Minibinder variants against the von Hippel-Lindau tumor suppressor

The target is the von Hippel-Lindau disease tumor suppressor of Elasmobranchii (sharks and rays). Its site is a largely hydrophobic helical surface, bordered by basic side chains and a loop.

Target sequence: MPEIGNPDGGAGVGRLRSHHSRQNSFVTFCNCTGRSVRPVWINYHGQPETYAEMAAQSGRKMNTFTGHPWMFRDAISDDRLLVNGHDVFVSPPGQVNEIGQPRYIIVKITIPVYTLKERCLQVVRSLVKREDYRNLEIVRSLCDELEDHPQVLKDLQRLQQLAEQEEKSQNLE

Starting minibinder, 74 residues: GRASPDSEDDERARRKIERLLDELEKAEGDPEEANRILAKIIIIILQADDQEDLFYLVAEKARSKGFRLSLLDN

Modelled complex:
């Protein structure tokens, strides 16, 4: 069955975004990491909006809306974290119990399995200021890798491109 | 055919790490110096052909000297 309508995202509006929805979603974000976590809502224009940090090993109940995407980052380093084992969480339809109270589903934030190289870069960045990388007496290629800090906006832009490519592939079939 | 070049490079890296760990102990009152020394140790691991062996060497020496590296808290 063909899908109707190329969604009109227009130039600059990413496919991965919140849509205006009247259906509530009830979630408990659980920071299962030893890091301070920054929740990131992907807004109606496909852009990241930061929410208040969550302390290590803490939980936060959130009322959001069905279909709203969320990402999670290390609050200090902006290192990529996982939510239910994925890069993005899309809020499901909310449910209520027999007396009309919201049922909050558990959504787990975890640390991905970093390569040894990725972890080493993270550690060096935590120990040395960016302006001091040249004082480490390292080859240029490694210095470039150190300077290429994690940024949620870069990762979101990559996810937007992948979503656009995937949509085009499905439409061609 | 290298008779022992990997062994010699590996030994050179191990000796550098041992010296840096000793310097790290002496730098316990100076956080910026300690951070620079730790970064140097991690960079040796990053640039080595045998990263895992050097990582475990650092882990063993750090534990025996009674200090922790954030790399080890992986």
């Amino acid at each position: 069955m063909p899908e109707i309508g190329n969604p009109d995202g227009g130039a600059g509006v990413g496919r991965l975004r919140s849509h205006h929805s009247r259906q509530n979603s009830f979630v408990t974000f659980c920071n299962c990491t030893g890091r301070s976590v920054r929740p990131v809502w992907i807004n109606y224009h496909g852009q990241p909006e930061t929410y208040a940090e969550m302390a290590a090993q803490s939980g936060r109940k959130m009322n959001t809306f069905t279909g709203h995407p969320w990402m999670f980052r290390d609050a200090i380093s902006d290192d990529r974290l996982l939510v239910n084992g994925h890069d993005v969480f899309v809020s499901p339809p909310g449910q209520v119990n027999e007396i009309g109270q919201p049922r909050y589903i558990i959504v787990k934030i975890t640390i991905p399995v970093y390569t040894l190289k990725e972890r080493c870069l993270q550690v060096v960045r935590s120990l040395v200021k960016r302006e001091d990388y040249r004082n480490l007496e390292i080859v240029r290629s490694l210095c470039d890798e150190l300077e290429d800090h994690p940024q949620v906006l870069k990762d979101l832009q990559r996810l937007q491109q992948l979503a656009e490519q995937e949509e085009k592939s499905q439409n061609l079939e | 055919g290298r008779a022992s070049p990997d062994s010699e490079d590996d030994e050179r890296a191990r000796r550098k790490i041992e010296r840096l760990l000793d310097e790290l102990e002496k730098a316990e009152g100076d956080p910026e110096e300690a951070n620079r020394i730790l970064a140097k140790i991690i960079i040796i691991i990053l640039q080595a052909d045998d990263q895992e062996d050097l990582f475990y060497l650092v882990a063993e020496k750090a534990r025996s000297k009674g200090f922790r590296l954030s790399l080890l808290d992986n």

At the start, the binder's second helix lays N35, L38, I42, I43, L46 and Q47 across a target patch that includes C120, V124, L127, I138 and L142. Binder F55, in the third helix, meets target L116, and the binder's C-terminal loop passes target R119. All structures and outcomes here are computed predictions, and none comes from an assay. Each variant edits the parent sequence, meaning the best binder so far, and is compared with it.

1. Per the model, I43→V with L46→D probably lowers affinity sharply, and the parent sequence stays. In the parent, I43 contacts target L136 and I138, while L46 sits among target K117, C120, L121 and L142. The variant cannot be placed reliably. Burying a carboxylate in that nonpolar pocket is a plausible cause, though the edits are not separated.

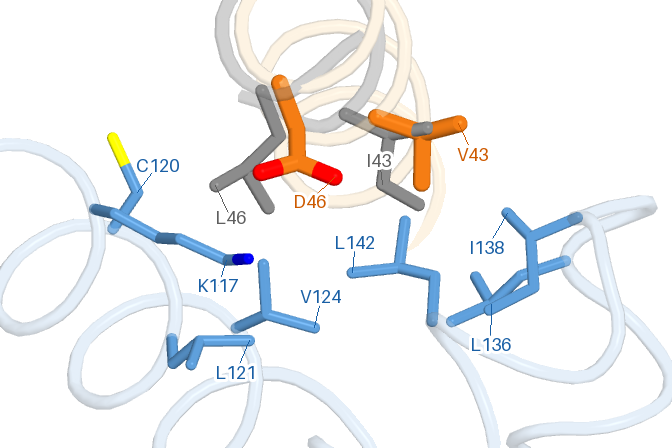
L46→D and I43→V laid onto the earlier pose, with old side chains gray, new ones orange and target residues, including C120, L121, I138 and L142, blue. Only one of the repeated predictions is pictured each time, with dashes for its possible hydrogen bonds; the text goes by what most predictions agree on, which may be fewer bonds.

2. The S70→P substitution greatly enhances predicted affinity and enters the parent sequence. This loop position keeps its backbone hydrogen bond to target R119. Elsewhere, binder Q47 gains packing against target I138 and a hydrogen bond to the target V139 backbone, while binder L71 leaves target V123. Proline restricts the backbone and may hold the loop in a shape suited to binding.

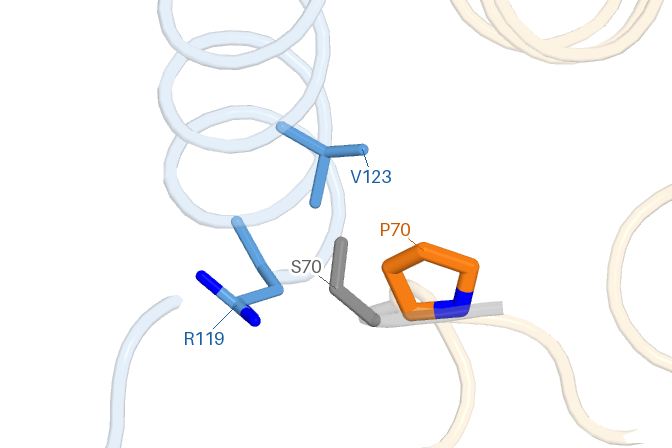
S70→P with target R119 and V123.

3. After F55→Y, the binder is predicted to bind about as before, so F55 stays. Tyrosine does not maintain the contact with target L116, and binder D73 loses a backbone hydrogen bond to target R119. Neither contact appears decisive.

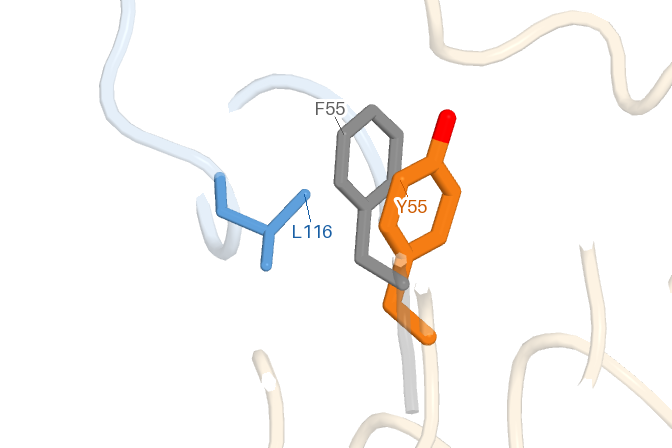
F55→Y with target L116.

4. Summary for Q47→N: a large predicted setback, not carried forward. Glutamine hydrogen-bonds to the backbone of target E137 and V139 and rests against target I138 and L142. Asparagine only grazes L142. It has the same amide but is one methylene shorter, which suggests that reach matters.

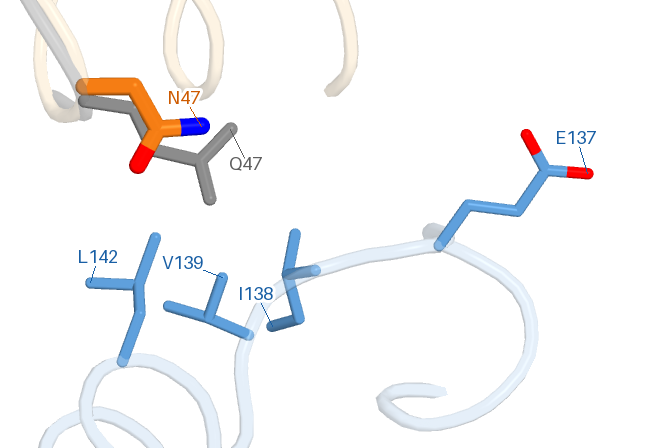
Q47→N with target E137, I138, V139 and L142.

5. The variant with N35→T and Q47→N is modelled to bind far less tightly than the parent sequence and is dropped. Threonine keeps position 35 against target L127, but N47 only brushes target I138 and L142 and makes neither backbone hydrogen bond. Q47→N alone costs heavily, so the threonine's effect is unclear.

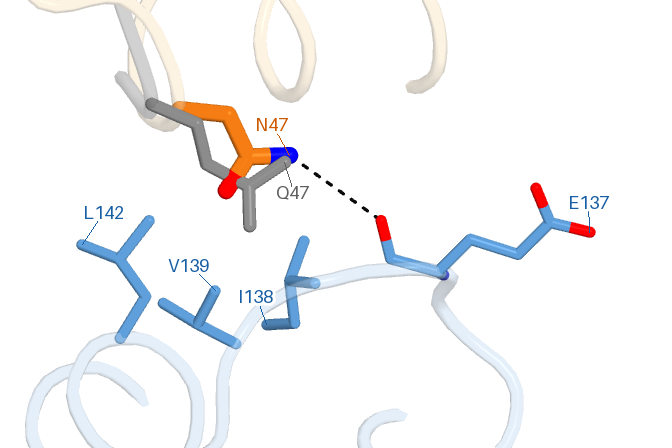
Q47→N in the double variant, with target E137, I138, V139 and L142.

6. With Q47→W and N74→W, predicted affinity seems far lower, and neither edit is kept. The parent has Q47 against the target loop and a backbone hydrogen bond from binder N74 to target R35, whereas the variant finds no dependable binding position. An indole may be too bulky at 47, but either edit could contribute.

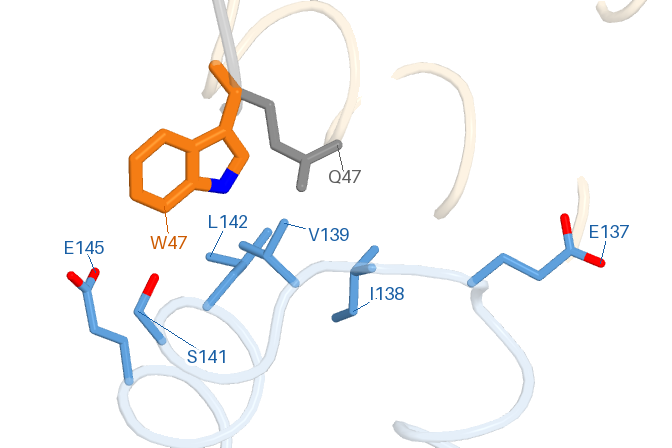
Q47→W with target E137, I138, V139, S141, L142 and E145.

7. Per the model, D73→L probably does not alter affinity, and the parent sequence stands. The backbone hydrogen bond to target R119 gives way to a glancing contact. The negative charge at this loop position appears dispensable.

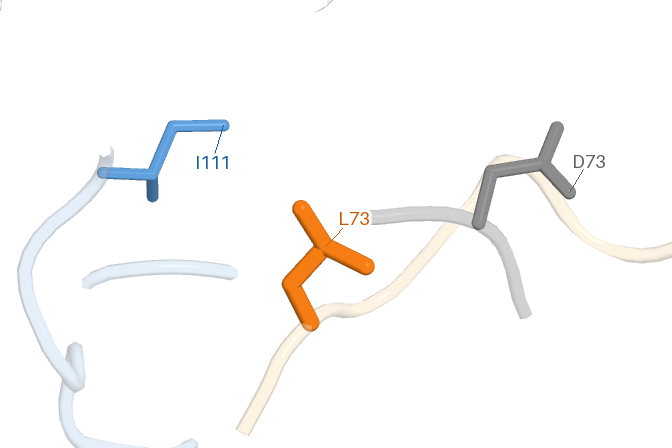
D73→L with target I111, the old binder laid onto the new pose.

8. The D9→A and F67→L substitutions together enhance predicted affinity, and both join the parent sequence. Position 9 is in the first helix and 67 in a loop. Neither has a lasting target contact before or after, so the contacts do not explain the gain.

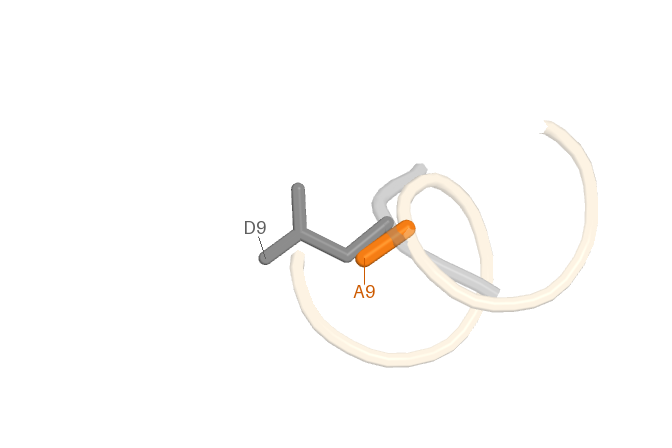
D9→A, with no target residue near enough to draw.

9. After L46→N and F55→W, the binder is expected to bind much more loosely, and both edits are discarded. L46 fills the pocket by target C120 and L121 in the parent, and F55 meets target L116. The variant's placement is uncertain. As in variant 1, a polar residue at 46 is the suspect, though again it has a companion edit.

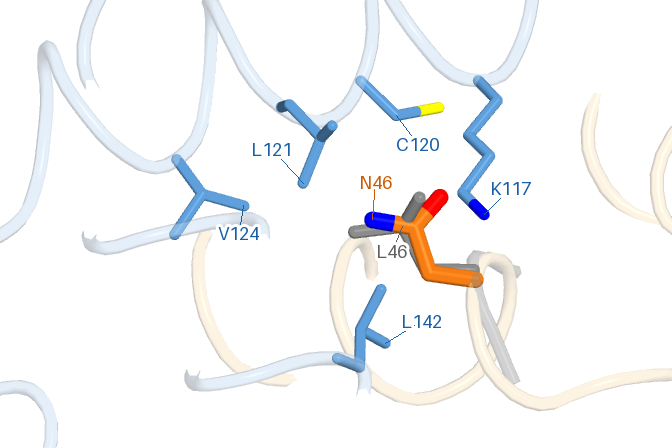
L46→N laid onto the earlier pose, with target K117, C120, L121, V124 and L142.

10. Summary for A39→Q with D73→E: a neutral change in predicted binding, not adopted. In the second helix, glutamine keeps alanine's contact with target L127 and also reaches target V128. Glutamate preserves the backbone hydrogen bond to target R119. The added contact brings no evident benefit.

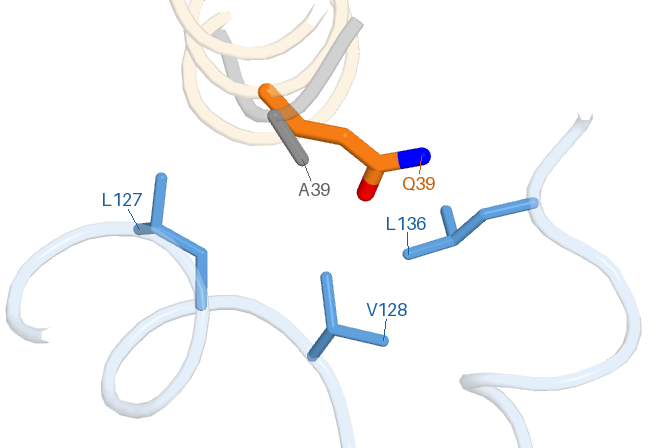
A39→Q with target L127, V128 and L136.

11. The complex with Q47→R and N74→Y is computed to be far weaker, leaving the parent sequence unchanged. Arginine merely skims target E137, giving up glutamine's hydrogen bonds and packing, and tyrosine loses N74's faint contacts with target I111 and R119. Binder L46 also loses target L121, and binder D73 its bond to R119. A long, charged side chain at 47 may unsettle the wider interface.

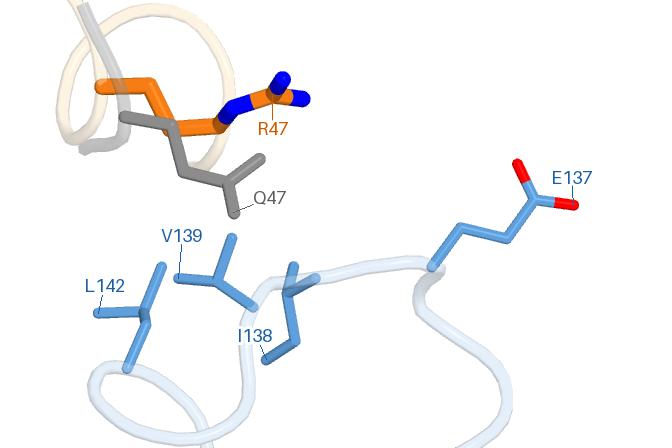
Q47→R with target E137, I138, V139 and L142.

12. The R2→M variant's predicted affinity seems the same as the parent's, so R2 stays. Neither side chain engages the target steadily from the N-terminal loop, which fits the outcome.

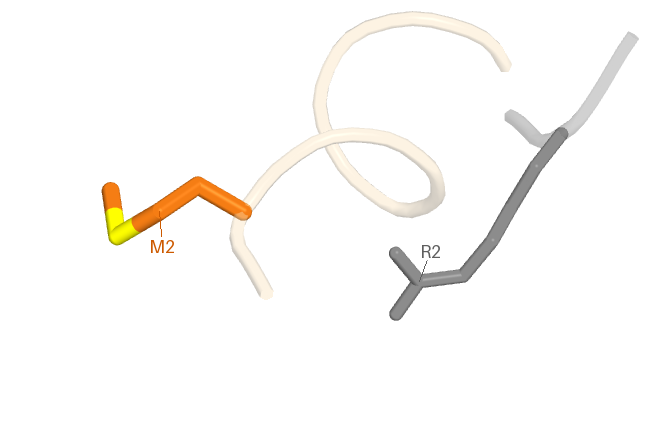
R2→M, the old binder laid onto the new pose, with no target residue near enough to draw.

13. Per the model, E52→A probably leaves affinity unchanged, and it is not kept. Both residues make only marginal contact with target L116 from the third helix, so the carboxylate appears to add little.

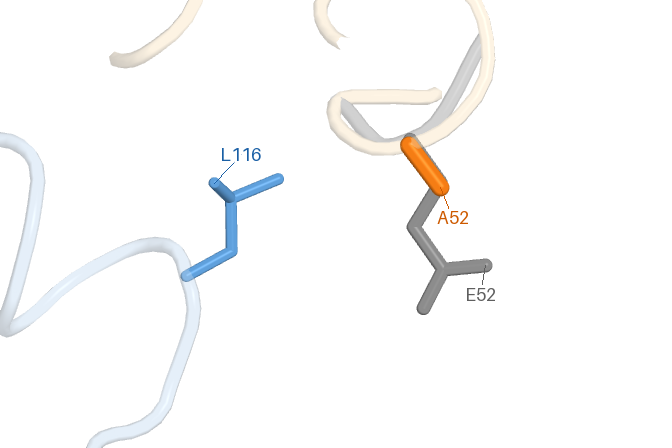
E52→A with target L116.

14. The Q47→N substitution, now in the parent sequence carrying A9 and L67, reduces predicted affinity and is dropped. The hydrogen bonds to target E137 and V139 again disappear, along with the packing on I138, leaving a light touch on L142. The shorter reach remains the likely cause.

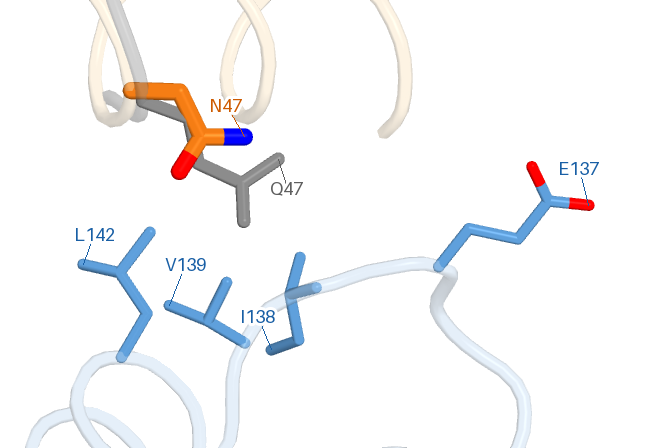
Q47→N beside target E137, I138, V139 and L142.

15. After N35→V and D73→H, the binder likely binds more loosely in the model, and neither edit is retained. Valine still lies against target L127, and histidine keeps the backbone hydrogen bond to target R119. The visible loss is farther off, in binder Q47's bond to the target E137 backbone.

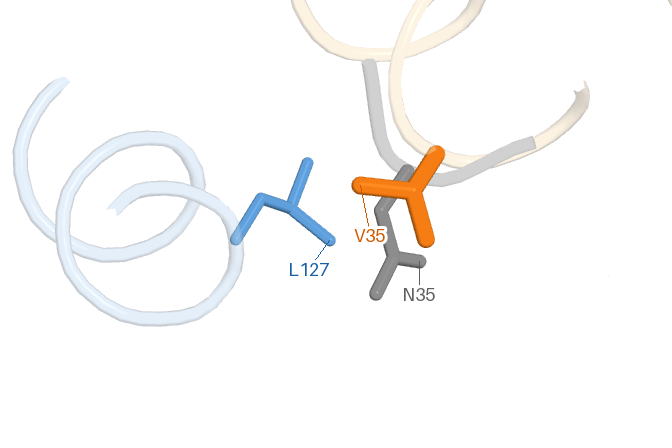
N35→V in the double variant, with target L127.

16. Summary for N35→V alone: a predicted setback, so N35 stays. The contact with target L127 persists and Q47 again loses its bond to target E137, so valine is enough to account for the previous result. Its branched side chain may suit this helical position poorly and shift how the helix sits.

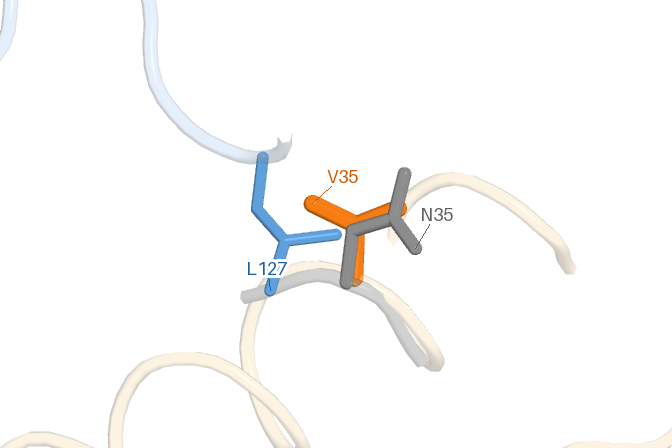
N35→V with target L127.

17. The variant with I42→V and Q51→M is predicted to bind more tightly and becomes the parent sequence. Valine keeps target C120 and V124 but releases V123. In the third helix, methionine settles against target L116 and K117, which glutamine hardly reaches. Binder N74 gains a backbone hydrogen bond to target R35, while Q47 loses its bonds to target E137 and V139. Added nonpolar packing may outweigh those losses, though neither edit is tested alone. Glutamine's value at 47 may therefore lie in fit as well as hydrogen bonding.

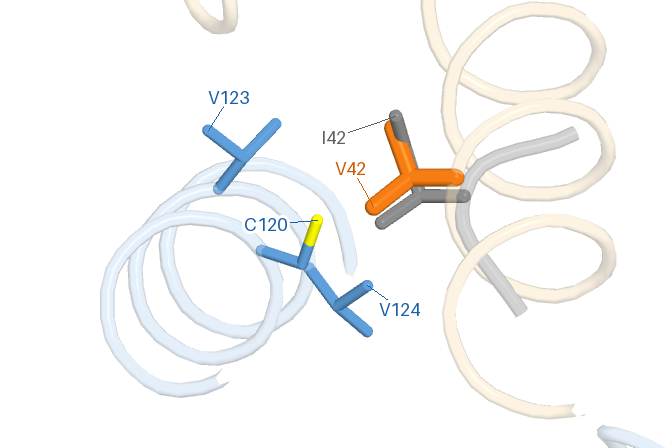
I42→V with target C120, V123 and V124.

18. With I43→Y and P70→Q, predicted affinity seems far lower, and the parent sequence stands. Tyrosine keeps target I138 but loses L136. Glutamine retains proline's backbone bond to target R119 and contact with V123, and adds a hydrogen bond to target S126. Binder Q47 loses target L142, and binder N74 its bond to target R35. Crowding at 43, a more flexible loop, or both could be responsible.

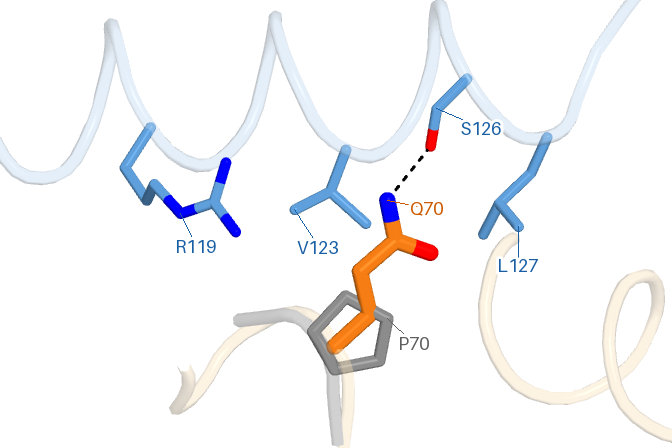
P70→Q with target R119, V123, S126 and L127.

The best design overall is variant 17, which carries D9→A, I42→V, Q51→M, F67→L and S70→P. It is predicted to bind far better than the start, with a confidently modelled interface.

Final sequence: GRASPDSEADERARRKIERLLDELEKAEGDPEEANRILAKIVIIILQADDMEDLFYLVAEKARSKGLRLPLLDN

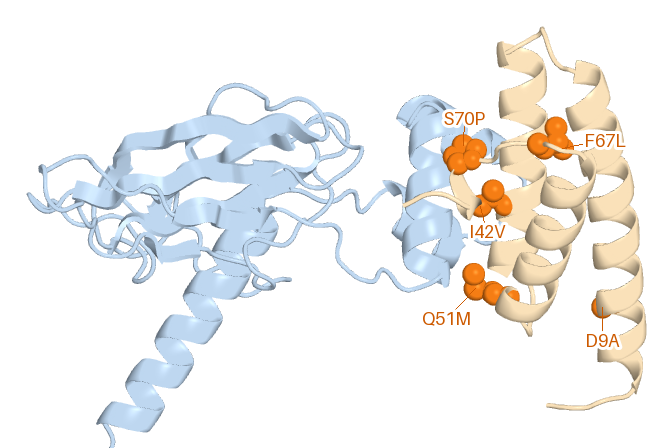
The final complex, with the target pale blue, the binder pale orange and side chains that differ from the start as orange spheres.

The predictions favor a second helix with aliphatic side chains on the target's hydrophobic patch: L38 on target L127, V42 on target C120 and V124, I43 on target L136 and I138, and L46 among target K117, C120, L121 and L142. They prefer glutamine at 47, against target I138 and L142, and asparagine over valine at 35. Methionine at 51, favored together with V42, joins F55 in covering target L116. In the binder's C-terminal loop they favor proline at 70, and the hydrogen bonds to target R119 and R35 come from the backbone.

The predictions disfavor shortening Q47. They also go against variants with a bulky or charged residue at 47, a polar residue at 46, or tyrosine at 43 combined with loss of P70, although that evidence comes from paired edits. The neutral variants at binder positions 2, 39, 52, 55 and 73 suggest some tolerance there, with no predicted gain.